# An antibody Fv against ProX, one step at a time

An isoleucine on a short helix was the landmark of our site on the prolyl-tRNA editing protein ProX, from Asgard archaea. Hydrophobic side chains from the starting antibody's VH surrounded it, while a VL loop lay against a strand and loops nearby.

Our target sequence: MEPALAAWLEENGVEYKIHTHPAVFTAAEAKIHCSHIPGLHCKNLFLKEKDTENFYLVTIPADQRLDIKSLRSKLKSAHLTFANEEDLEKYLGLTKGAVSPLGLVNDKTNKVVIVLEEIVWEANKVTFHPNINTKTLELSKDSFHRFIKNTGNRLLVLDL

Our starting Fv: VH: QVQLQESGPGLVKPSETLSLTCTVSGFSISKLLLDWIRQPPGKGLEWIGVIGVKGITLYNSALRSRVSITKDTSKNQFSLKLSSVTAADTAVYYCASSIVEGPKFQGPMEYWGQGTLVTVSS VL: DVVMTQSPLSLPVTLGQPASISCKSSQSLDDYGYGIGLYWFLQRPGQSPRRLIYLVSNRDSGVPDRFSGSGSGTDFTLKISRVEAEDVGVYYCLQSSDDEYTFGGGTKVEIK

This is the structural model for those sequences.
Amino acid sequence: MEPALAAWLEENGVEYKIHTHPAVFTAAEAKIHCSHIPGLHCKNLFLKEKDTENFYLVTIPADQRLDIKSLRSKLKSAHLTFANEEDLEKYLGLTKGAVSPLGLVNDKTNKVVIVLEEIVWEANKVTFHPNINTKTLELSKDSFHRFIKNTGNRLLVLDL
Amino acid sequence: QVQLQESGPGLVKPSETLSLTCTVSGFSISKLLLDWIRQPPGKGLEWIGVIGVKGITLYNSALRSRVSITKDTSKNQFSLKLSSVTAADTAVYYCASSIVEGPKFQGPMEYWGQGTLVTVSS
Amino acid sequence: DVVMTQSPLSLPVTLGQPASISCKSSQSLDDYGYGIGLYWFLQRPGQSPRRLIYLVSNRDSGVPDRFSGSGSGTDFTLKISRVEAEDVGVYYCLQSSDDEYTFGGGTKVEIK
């Protein structure tokens, strides 16, 4: 786990359990190596409203696929595209394969809008990679809610 | 170096169970992703399934009801069972693996066996 | 189910000339939070398949730099900058997802 993230979680009273596993680069590898870990497994999409500086980090259950056209309608946004690697590093301090809400600790200007599928927000336990693909954090509902609150980023909870 | 060798009967009767074993040498299967793939004569590759280090499996949806992949760490072997076979299951069967330990890239089917032909015929 | 469609099915090439193979998925392989599980294999005549490219664009060890992979979404390409005699065989793409892995139908590369 990145030392800055670990320090932030401790400072903000966010409790977690940590699991170590083989590196995961794809959703298939995450299922094979991580699906024994308790909690809702998630996947995360970092999206940009085309021709703007409006960014959304969308979190859904790992076995769900996002209908981006439906999301665009619910956000009342212009065309959405996937953010490029430059934007991912700039706003979340992340590379592909490690995208999660935990990267929001790096969003110093609170530019990114957090979009959570309702099931993720209401889950008793959620799991995310802590900015490294060899570890998975297990967070309770209260810990995840505390994390999101303490980021200061705008939150939308949607039925996706 | 990871080496894989398929073994088992080359002829299976229709409605019976196809059973193959892959013997792995040069590395412990406890640290490998392990796949089965097949290729009907003159046709393309078809993935059958994978078993991970924790024993979690993924299977081809078309075969899922008939397929079982298991491993035996003490023998450094993993096995394929395909039940209720027909002539359509005639193929060269390959085992394949990838190392999941360490910082090197991981992904499926880094190392392959030589393949073994299994014919389903009455 | 994700269906992988390769084109062309047969690709006659001249030695020393470039070659390009297309692989198209029935749905986007973009799985953000994770890398795109897209791989390329070569099966030479009478041999087992050999992995060439992992995660869209990364060459496996010992694969010559004349091979390159690219793509995103539904469209993926394998390029050979200068075809050599040893490059003949059938090329397969593979997608991996949290549901299953799927091979493309293959592209046979031959020297004309």

All structures and binding effects here were computed, not measured, and could be mistaken. At each step, a script changed the template, meaning the best design so far. Numbering is sequential along each chain. Binder residues carry VH or VL, and residues without either label belong to the target.

## CDR-L3 and CDR-H2 along the helix

We began with VL S96D, at a CDR-L3 serine that grazed target T26 and A28. The change was predicted to destabilize the complex, so the template stayed. The aspartate packed against both residues and hydrogen-bonded to T26, but repulsion from nearby E29 probably outweighed that gain.

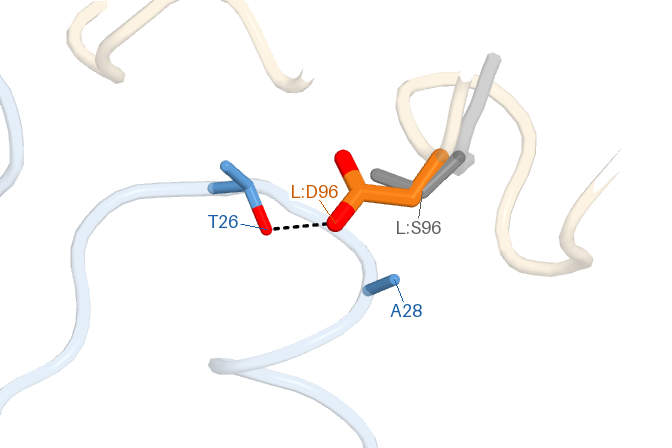
VL S96D beside target T26 and A28, with the old side chain gray, the new one orange and target residues blue. Each close-up shows one of several predicted models, with close polar atoms joined by dashes; the text follows the consensus of the predictions, so the two can differ.

Step 2, VH I56L, changed a CDR-H2 isoleucine resting against I32 and H36. With it in place, modelled binding was far weaker than for the template. Leucine only skimmed those residues, K31 and S35, which suggested that shape mattered here beyond hydrophobicity.

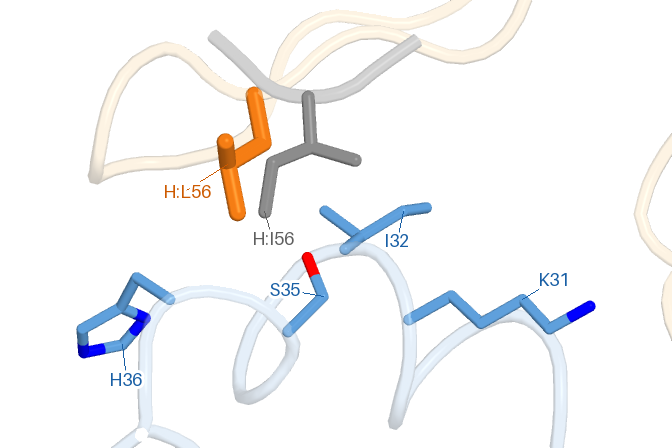
VH I56L with target K31, I32, S35 and H36.

Step 3 was VL D98N in CDR-L3, where aspartate touched A27 and K31 and made a backbone hydrogen bond to K31. The predicted hold was essentially unchanged, and the template stayed. Asparagine merely brushed the helix, and VL Y34 lost its packing against H129, apparently at little cost.

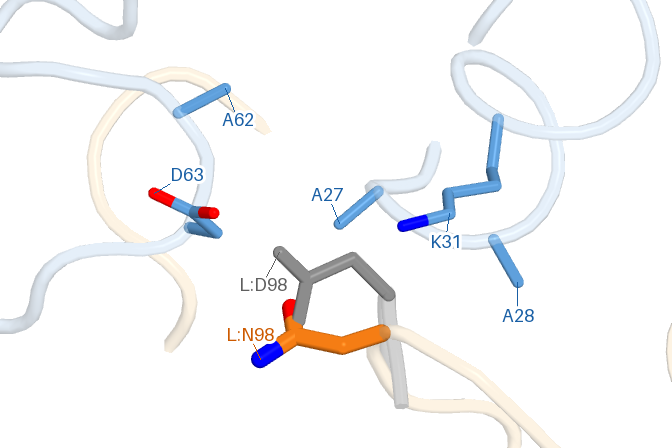
VL D98N with target A27, A28 and K31.

## The CDR-L1 tyrosines and the helix face

Step 4 combined VH Q106L with VL Y34F/S96T. The glutamine had grazed F25 and E29, and the serine T26 and A28. The tyrosine had nestled against F25, T26, A27, A30 and H129, hydrogen-bonding to that histidine. The predicted effect was much weaker binding. Phenylalanine kept most of the packing but lost H129, leucine had no steady contact, and threonine still only grazed. The missing hydroxyl was a plausible cause, though it was not tested alone.

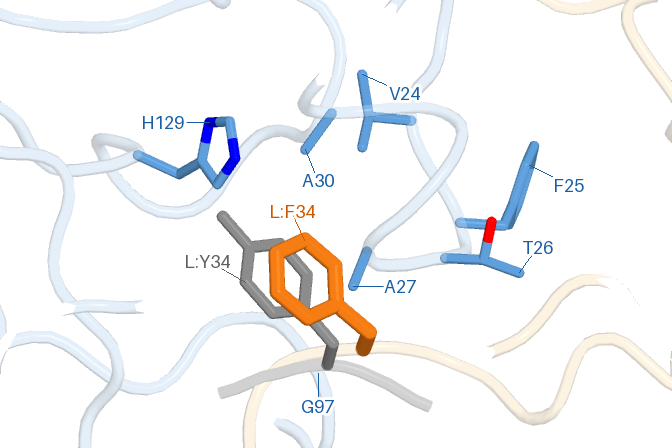
VL Y34F with target F25, T26, A27, A30 and H129.

Step 5 joined VH G52M/L58A to VL Y32F. The glycine had skimmed I32, and the leucine had leaned on K31 and I32. The tyrosine had touched L45 and F82 and paired its backbone with N44. Together, the changes destabilized the computed complex. The Fv docked differently, with methionine on P3 and A7, phenylalanine on K135, T136 and L137, and alanine without a steady partner. No single change could be blamed.

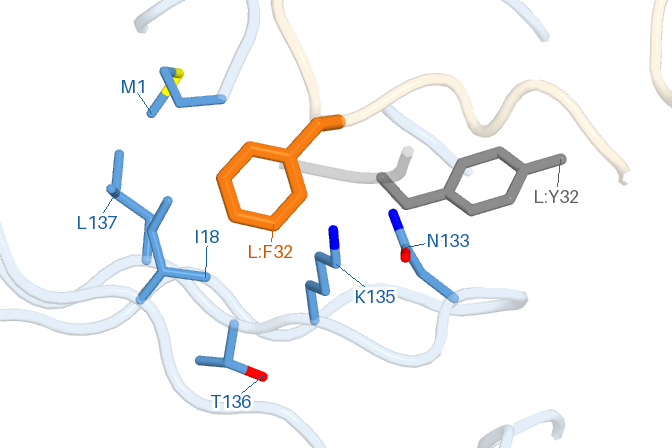
VL Y32F with target K135, T136 and L137, the old binder laid onto the new pose.

Step 6, VH I56M, returned to the isoleucine against I32 and H36. Predicted binding was weaker than for the template. Methionine reached I32 and S35 but gave up H36. As with leucine, the likely problem was failing to span both original partners.

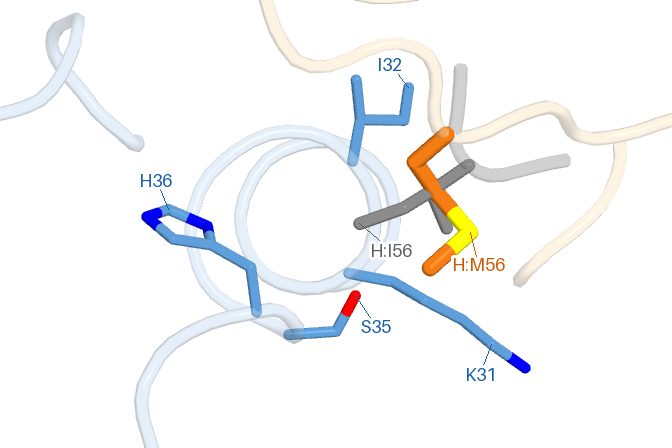
VH I56M with target K31, I32, S35 and H36.

Step 7, VH L58W, replaced the CDR-H2 leucine lying on K31 and I32. The modelled hold loosened greatly. No reliable placement of the Fv emerged, so crowding by the large ring was only a guess.

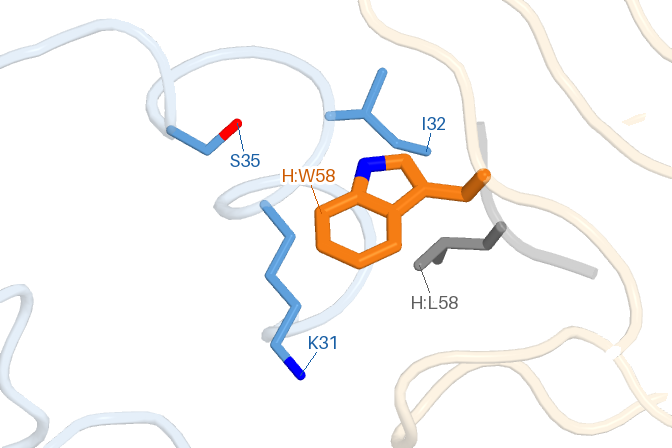
VH L58W with target K31, I32 and S35.

## Around target F25 and the histidines

Step 8, VL G37E, changed a CDR-L1 glycine in faint contact with T26. The expected effect was far weaker binding. The complex could not be modelled with confidence, leaving no contacts to interpret. Perhaps there was no room for a side chain.

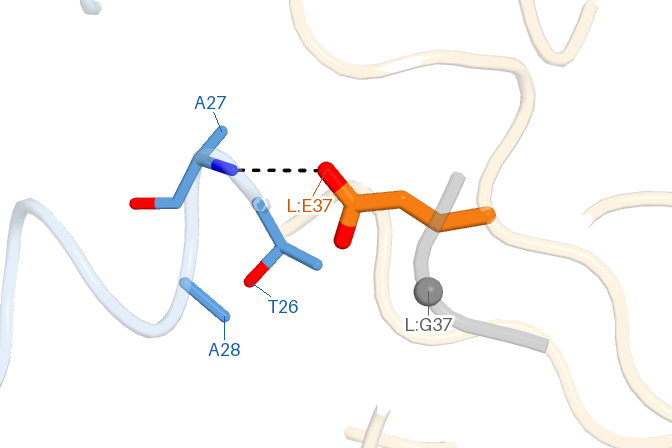
VL G37E with target T26, A27 and A28.

Step 9, VL G35K, changed another CDR-L1 glycine, whose backbone hydrogen-bonded to that of F25. This stabilized the predicted complex and gave us a new template. Lysine kept the bond and added packing against F25 and K96. Since K96 was also positive, the benefit probably came from the hydrocarbon stretch of the new side chain.

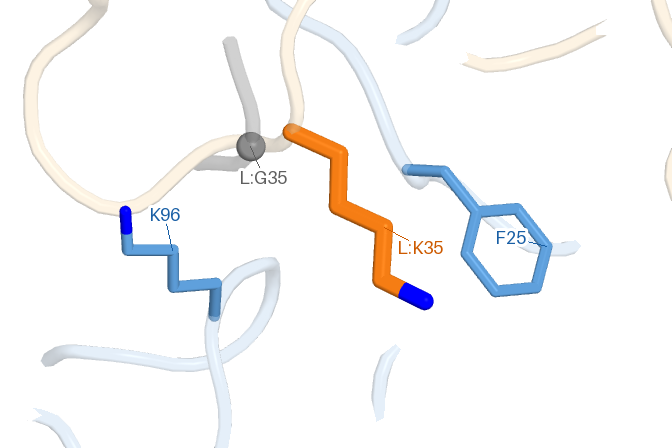
VL G35K with target F25 and K96.

Step 10 was VH K54Y/G102D/F105R. The CDR-H2 lysine had touched H36. In CDR-H3, the glycine had no steady partner, and the phenylalanine lay against F25 and E29. Computed binding was stronger than for the template, and all three changes were carried forward. Tyrosine spread across H21, P22, H33 and H36. Neither aspartate nor arginine made lasting contact, while VH Q106 settled against F25. The broad aromatic contact was an attractive explanation, but its share was never isolated.

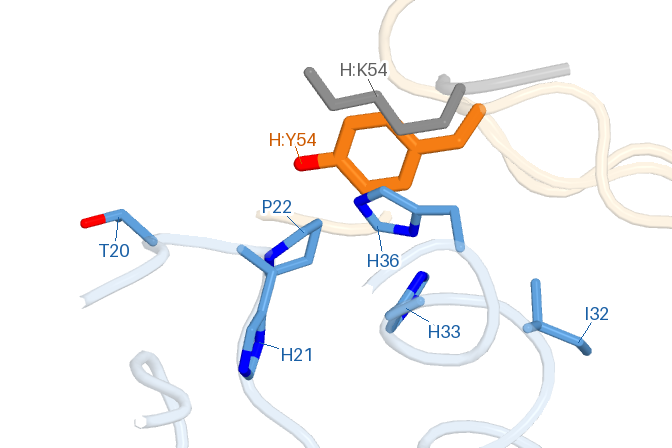
VH K54Y with target H21, P22, H33 and H36.

## From target K31 to the strands

Step 11, VL D98S, revisited the aspartate against K31. The predicted hold loosened, and the change was dropped. Serine only brushed A28, and VL Y32 lost contact with K43, although VL D99 gained a salt bridge to K31. Because asparagine had been tolerated earlier, size may have mattered more than charge.

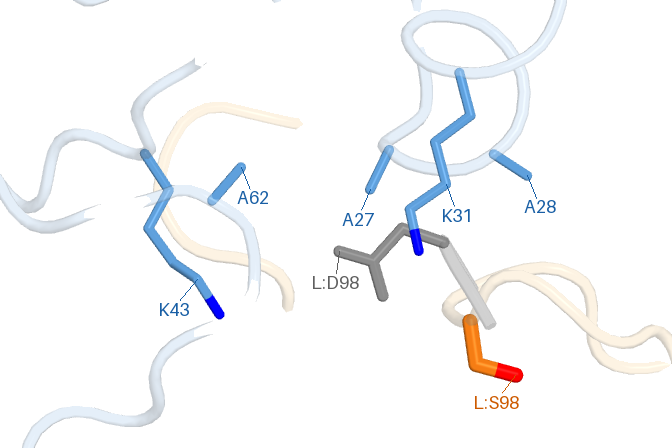
VL D98S with target A27, A28, K31 and K43.

Step 12 was VL D30I in CDR-L1. This aspartate had touched F82 at the start but had no steady partner in the current template. The predicted effect was stronger binding, and this design became the template. Isoleucine packed against F82, VL Y32 hydrogen-bonded to the backbones of N44 and L66, and VL Y34 regained its packing against H129. A hydrophobic neighbour for the target's ring may have steadied the whole loop.

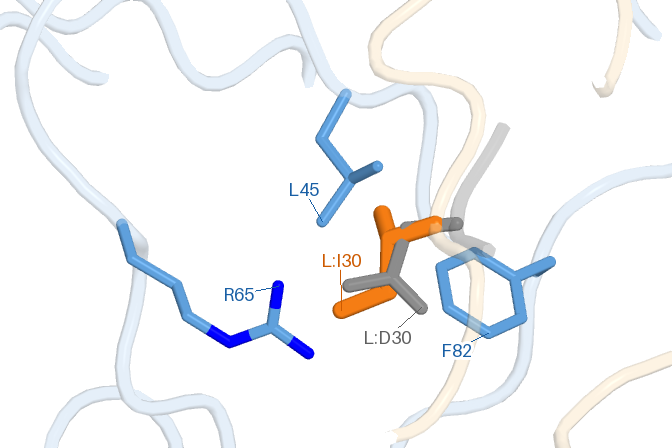
VL D30I with target L45, R65 and F82.

Step 13 combined VH L58I with VL Y32K/D98Q. The leucine had touched K31 and I32, and the aspartate A27 and K31. The tyrosine had lain against K43 and L45 while bonding to N44 and L66. The changes greatly destabilized the modelled complex. Isoleucine kept both partners and glutamine held K31, but lysine, now against L45 and F82, made neither of the tyrosine's bonds. Links from VL Q27 to R65, VL I30 to F82 and VL D31 to K96 also vanished, suggesting a wider disturbance of CDR-L1.

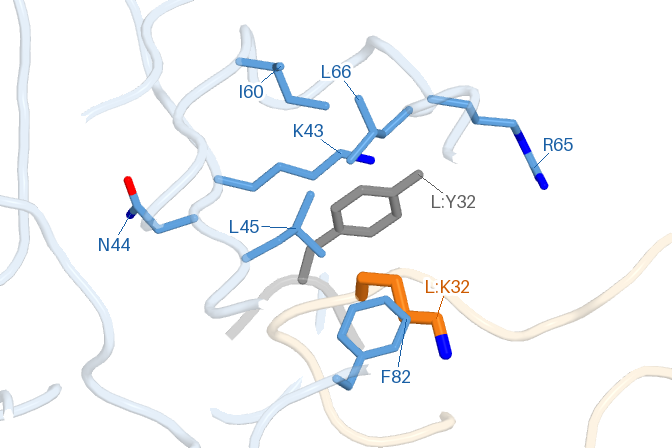
VL Y32K with target K43, N44, L45, L66 and F82.

## Across the VH patch and CDR-L1

Step 14, VH L33I, changed a CDR-H1 leucine against I32 and H33. Predicted binding was about the same as for the template, which stayed. Isoleucine kept both contacts, although VH V100 lost H33. Either branching pattern apparently fitted.

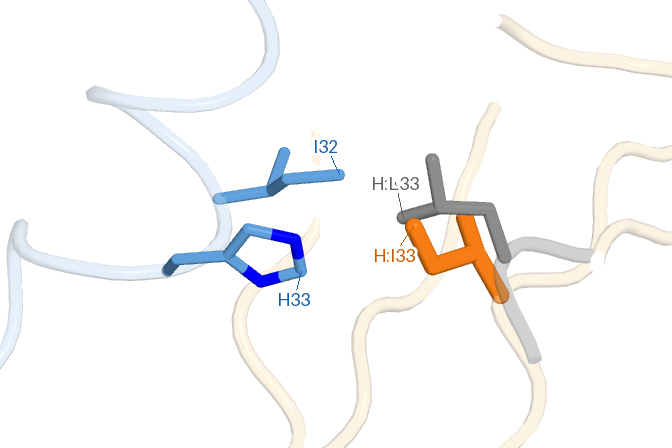
VH L33I with target I32 and H33.

Step 15 joined VH Y54T/V100S to VL Y32V. The VH tyrosine had covered P22, H33 and H36, and the valine P22 and H33. The VL tyrosine had engaged K43, N44, L45 and L66. The computed hold loosened sharply. Threonine kept only H36 and serine only P22, while the new valine touched L45 and F82 without the hydrogen bonds. VL D31 switched its salt bridge from K96 to K43, and VL Q27 and VL I30 lost their partners. The smaller side chains probably thinned both halves of the interface.

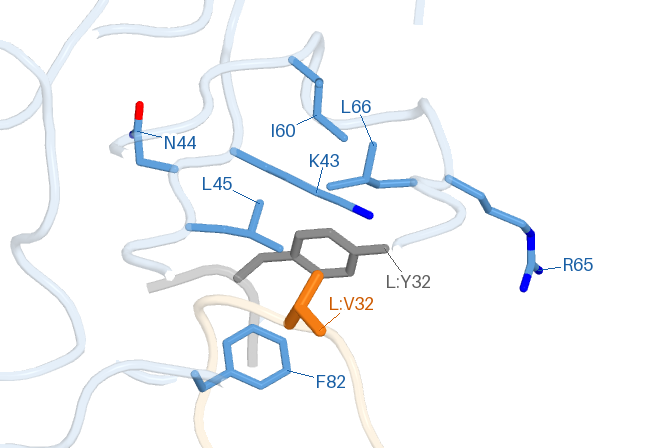
VL Y32V with target K43, N44, L45, L66 and F82.

Step 16 was VL I30V/Y34G/Y101M. The isoleucine had rested on F82, and VL Y101 on A28. VL Y34 had filled the space among V24 to A27, A30, G97 and H129. The predicted effect was far weaker binding. Valine kept F82, but glycine only grazed V99, and methionine only grazed A28. The Fv shifted, gaining some helix contacts while VL Y32 lost both hydrogen bonds. Removing two rings plausibly unseated it, though the changes could not be separated.

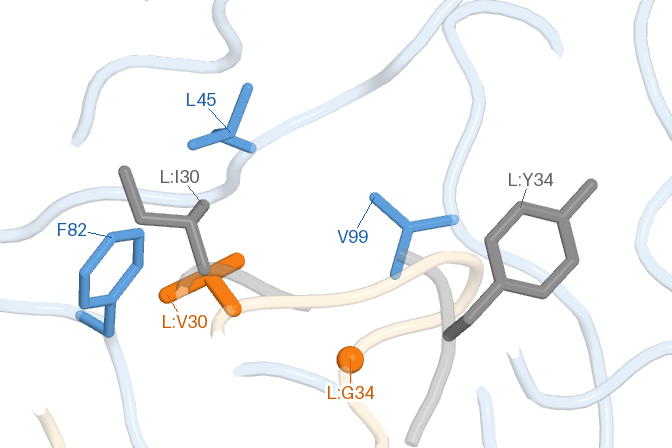
VL I30V/Y34G with target L45, F82 and V99, the old binder laid onto the new pose.

Step 17 tried VH Q106L alone, at the CDR-H3 glutamine now lying against F25. It left the predicted complex about as stable, and the template stayed. Leucine kept F25, although VL Y32 lost its bond to N44. This hinted that the VL changes had caused the loss in step 4, though the template then was different.

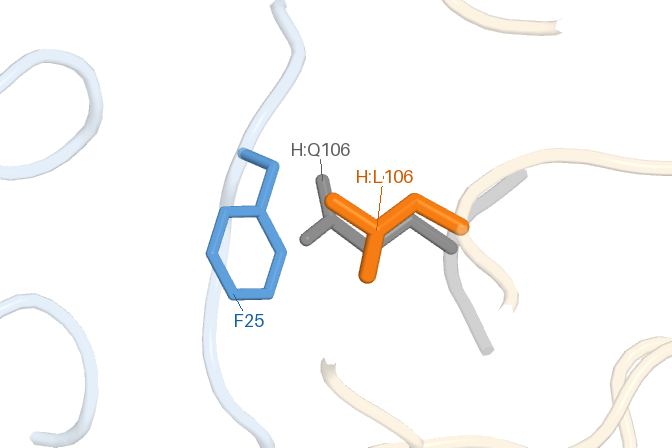
VH Q106L with target F25.

## The whole interface

The best design came from step 12 and carried VH K54Y/G102D/F105R and VL D30I/G35K. It was predicted to bind far better than the starting Fv, with a confidently modelled interface.

Its sequence: VH: QVQLQESGPGLVKPSETLSLTCTVSGFSISKLLLDWIRQPPGKGLEWIGVIGVYGITLYNSALRSRVSITKDTSKNQFSLKLSSVTAADTAVYYCASSIVEDPKRQGPMEYWGQGTLVTVSS VL: DVVMTQSPLSLPVTLGQPASISCKSSQSLIDYGYKIGLYWFLQRPGQSPRRLIYLVSNRDSGVPDRFSGSGSGTDFTLKISRVEAEDVGVYYCLQSSDDEYTFGGGTKVEIK

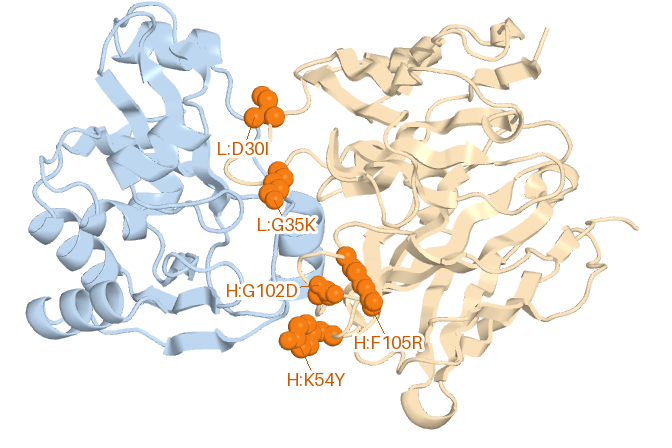
The final complex, with the target pale blue, the binder pale orange and side chains that differ from the start as orange spheres.

So what did this target want? The predictions favored a CDR-L1 whose backbone paired with target F25, N44 and G97. That loop did best with a hydrophobic side chain at VL 30 against F82, a long one such as lysine at VL 35 against F25, and tyrosines at VL 32 and VL 34 that both packed and hydrogen-bonded. Around the helix, the predictions favored isoleucine at VH 56, leucine at VH 58, either at VH 33, and tyrosine at VH 54 across P22 and the histidines. The evidence for all three tyrosines came from combined changes. VL 98 accepted aspartate or asparagine, and VH 106 glutamine or leucine.

The predictions argued against acids at VL 37 or VL 96, serine at VL 98, tryptophan at VH 58, a reshaped side chain at VH 56, and combinations that removed either of those CDR-L1 tyrosines.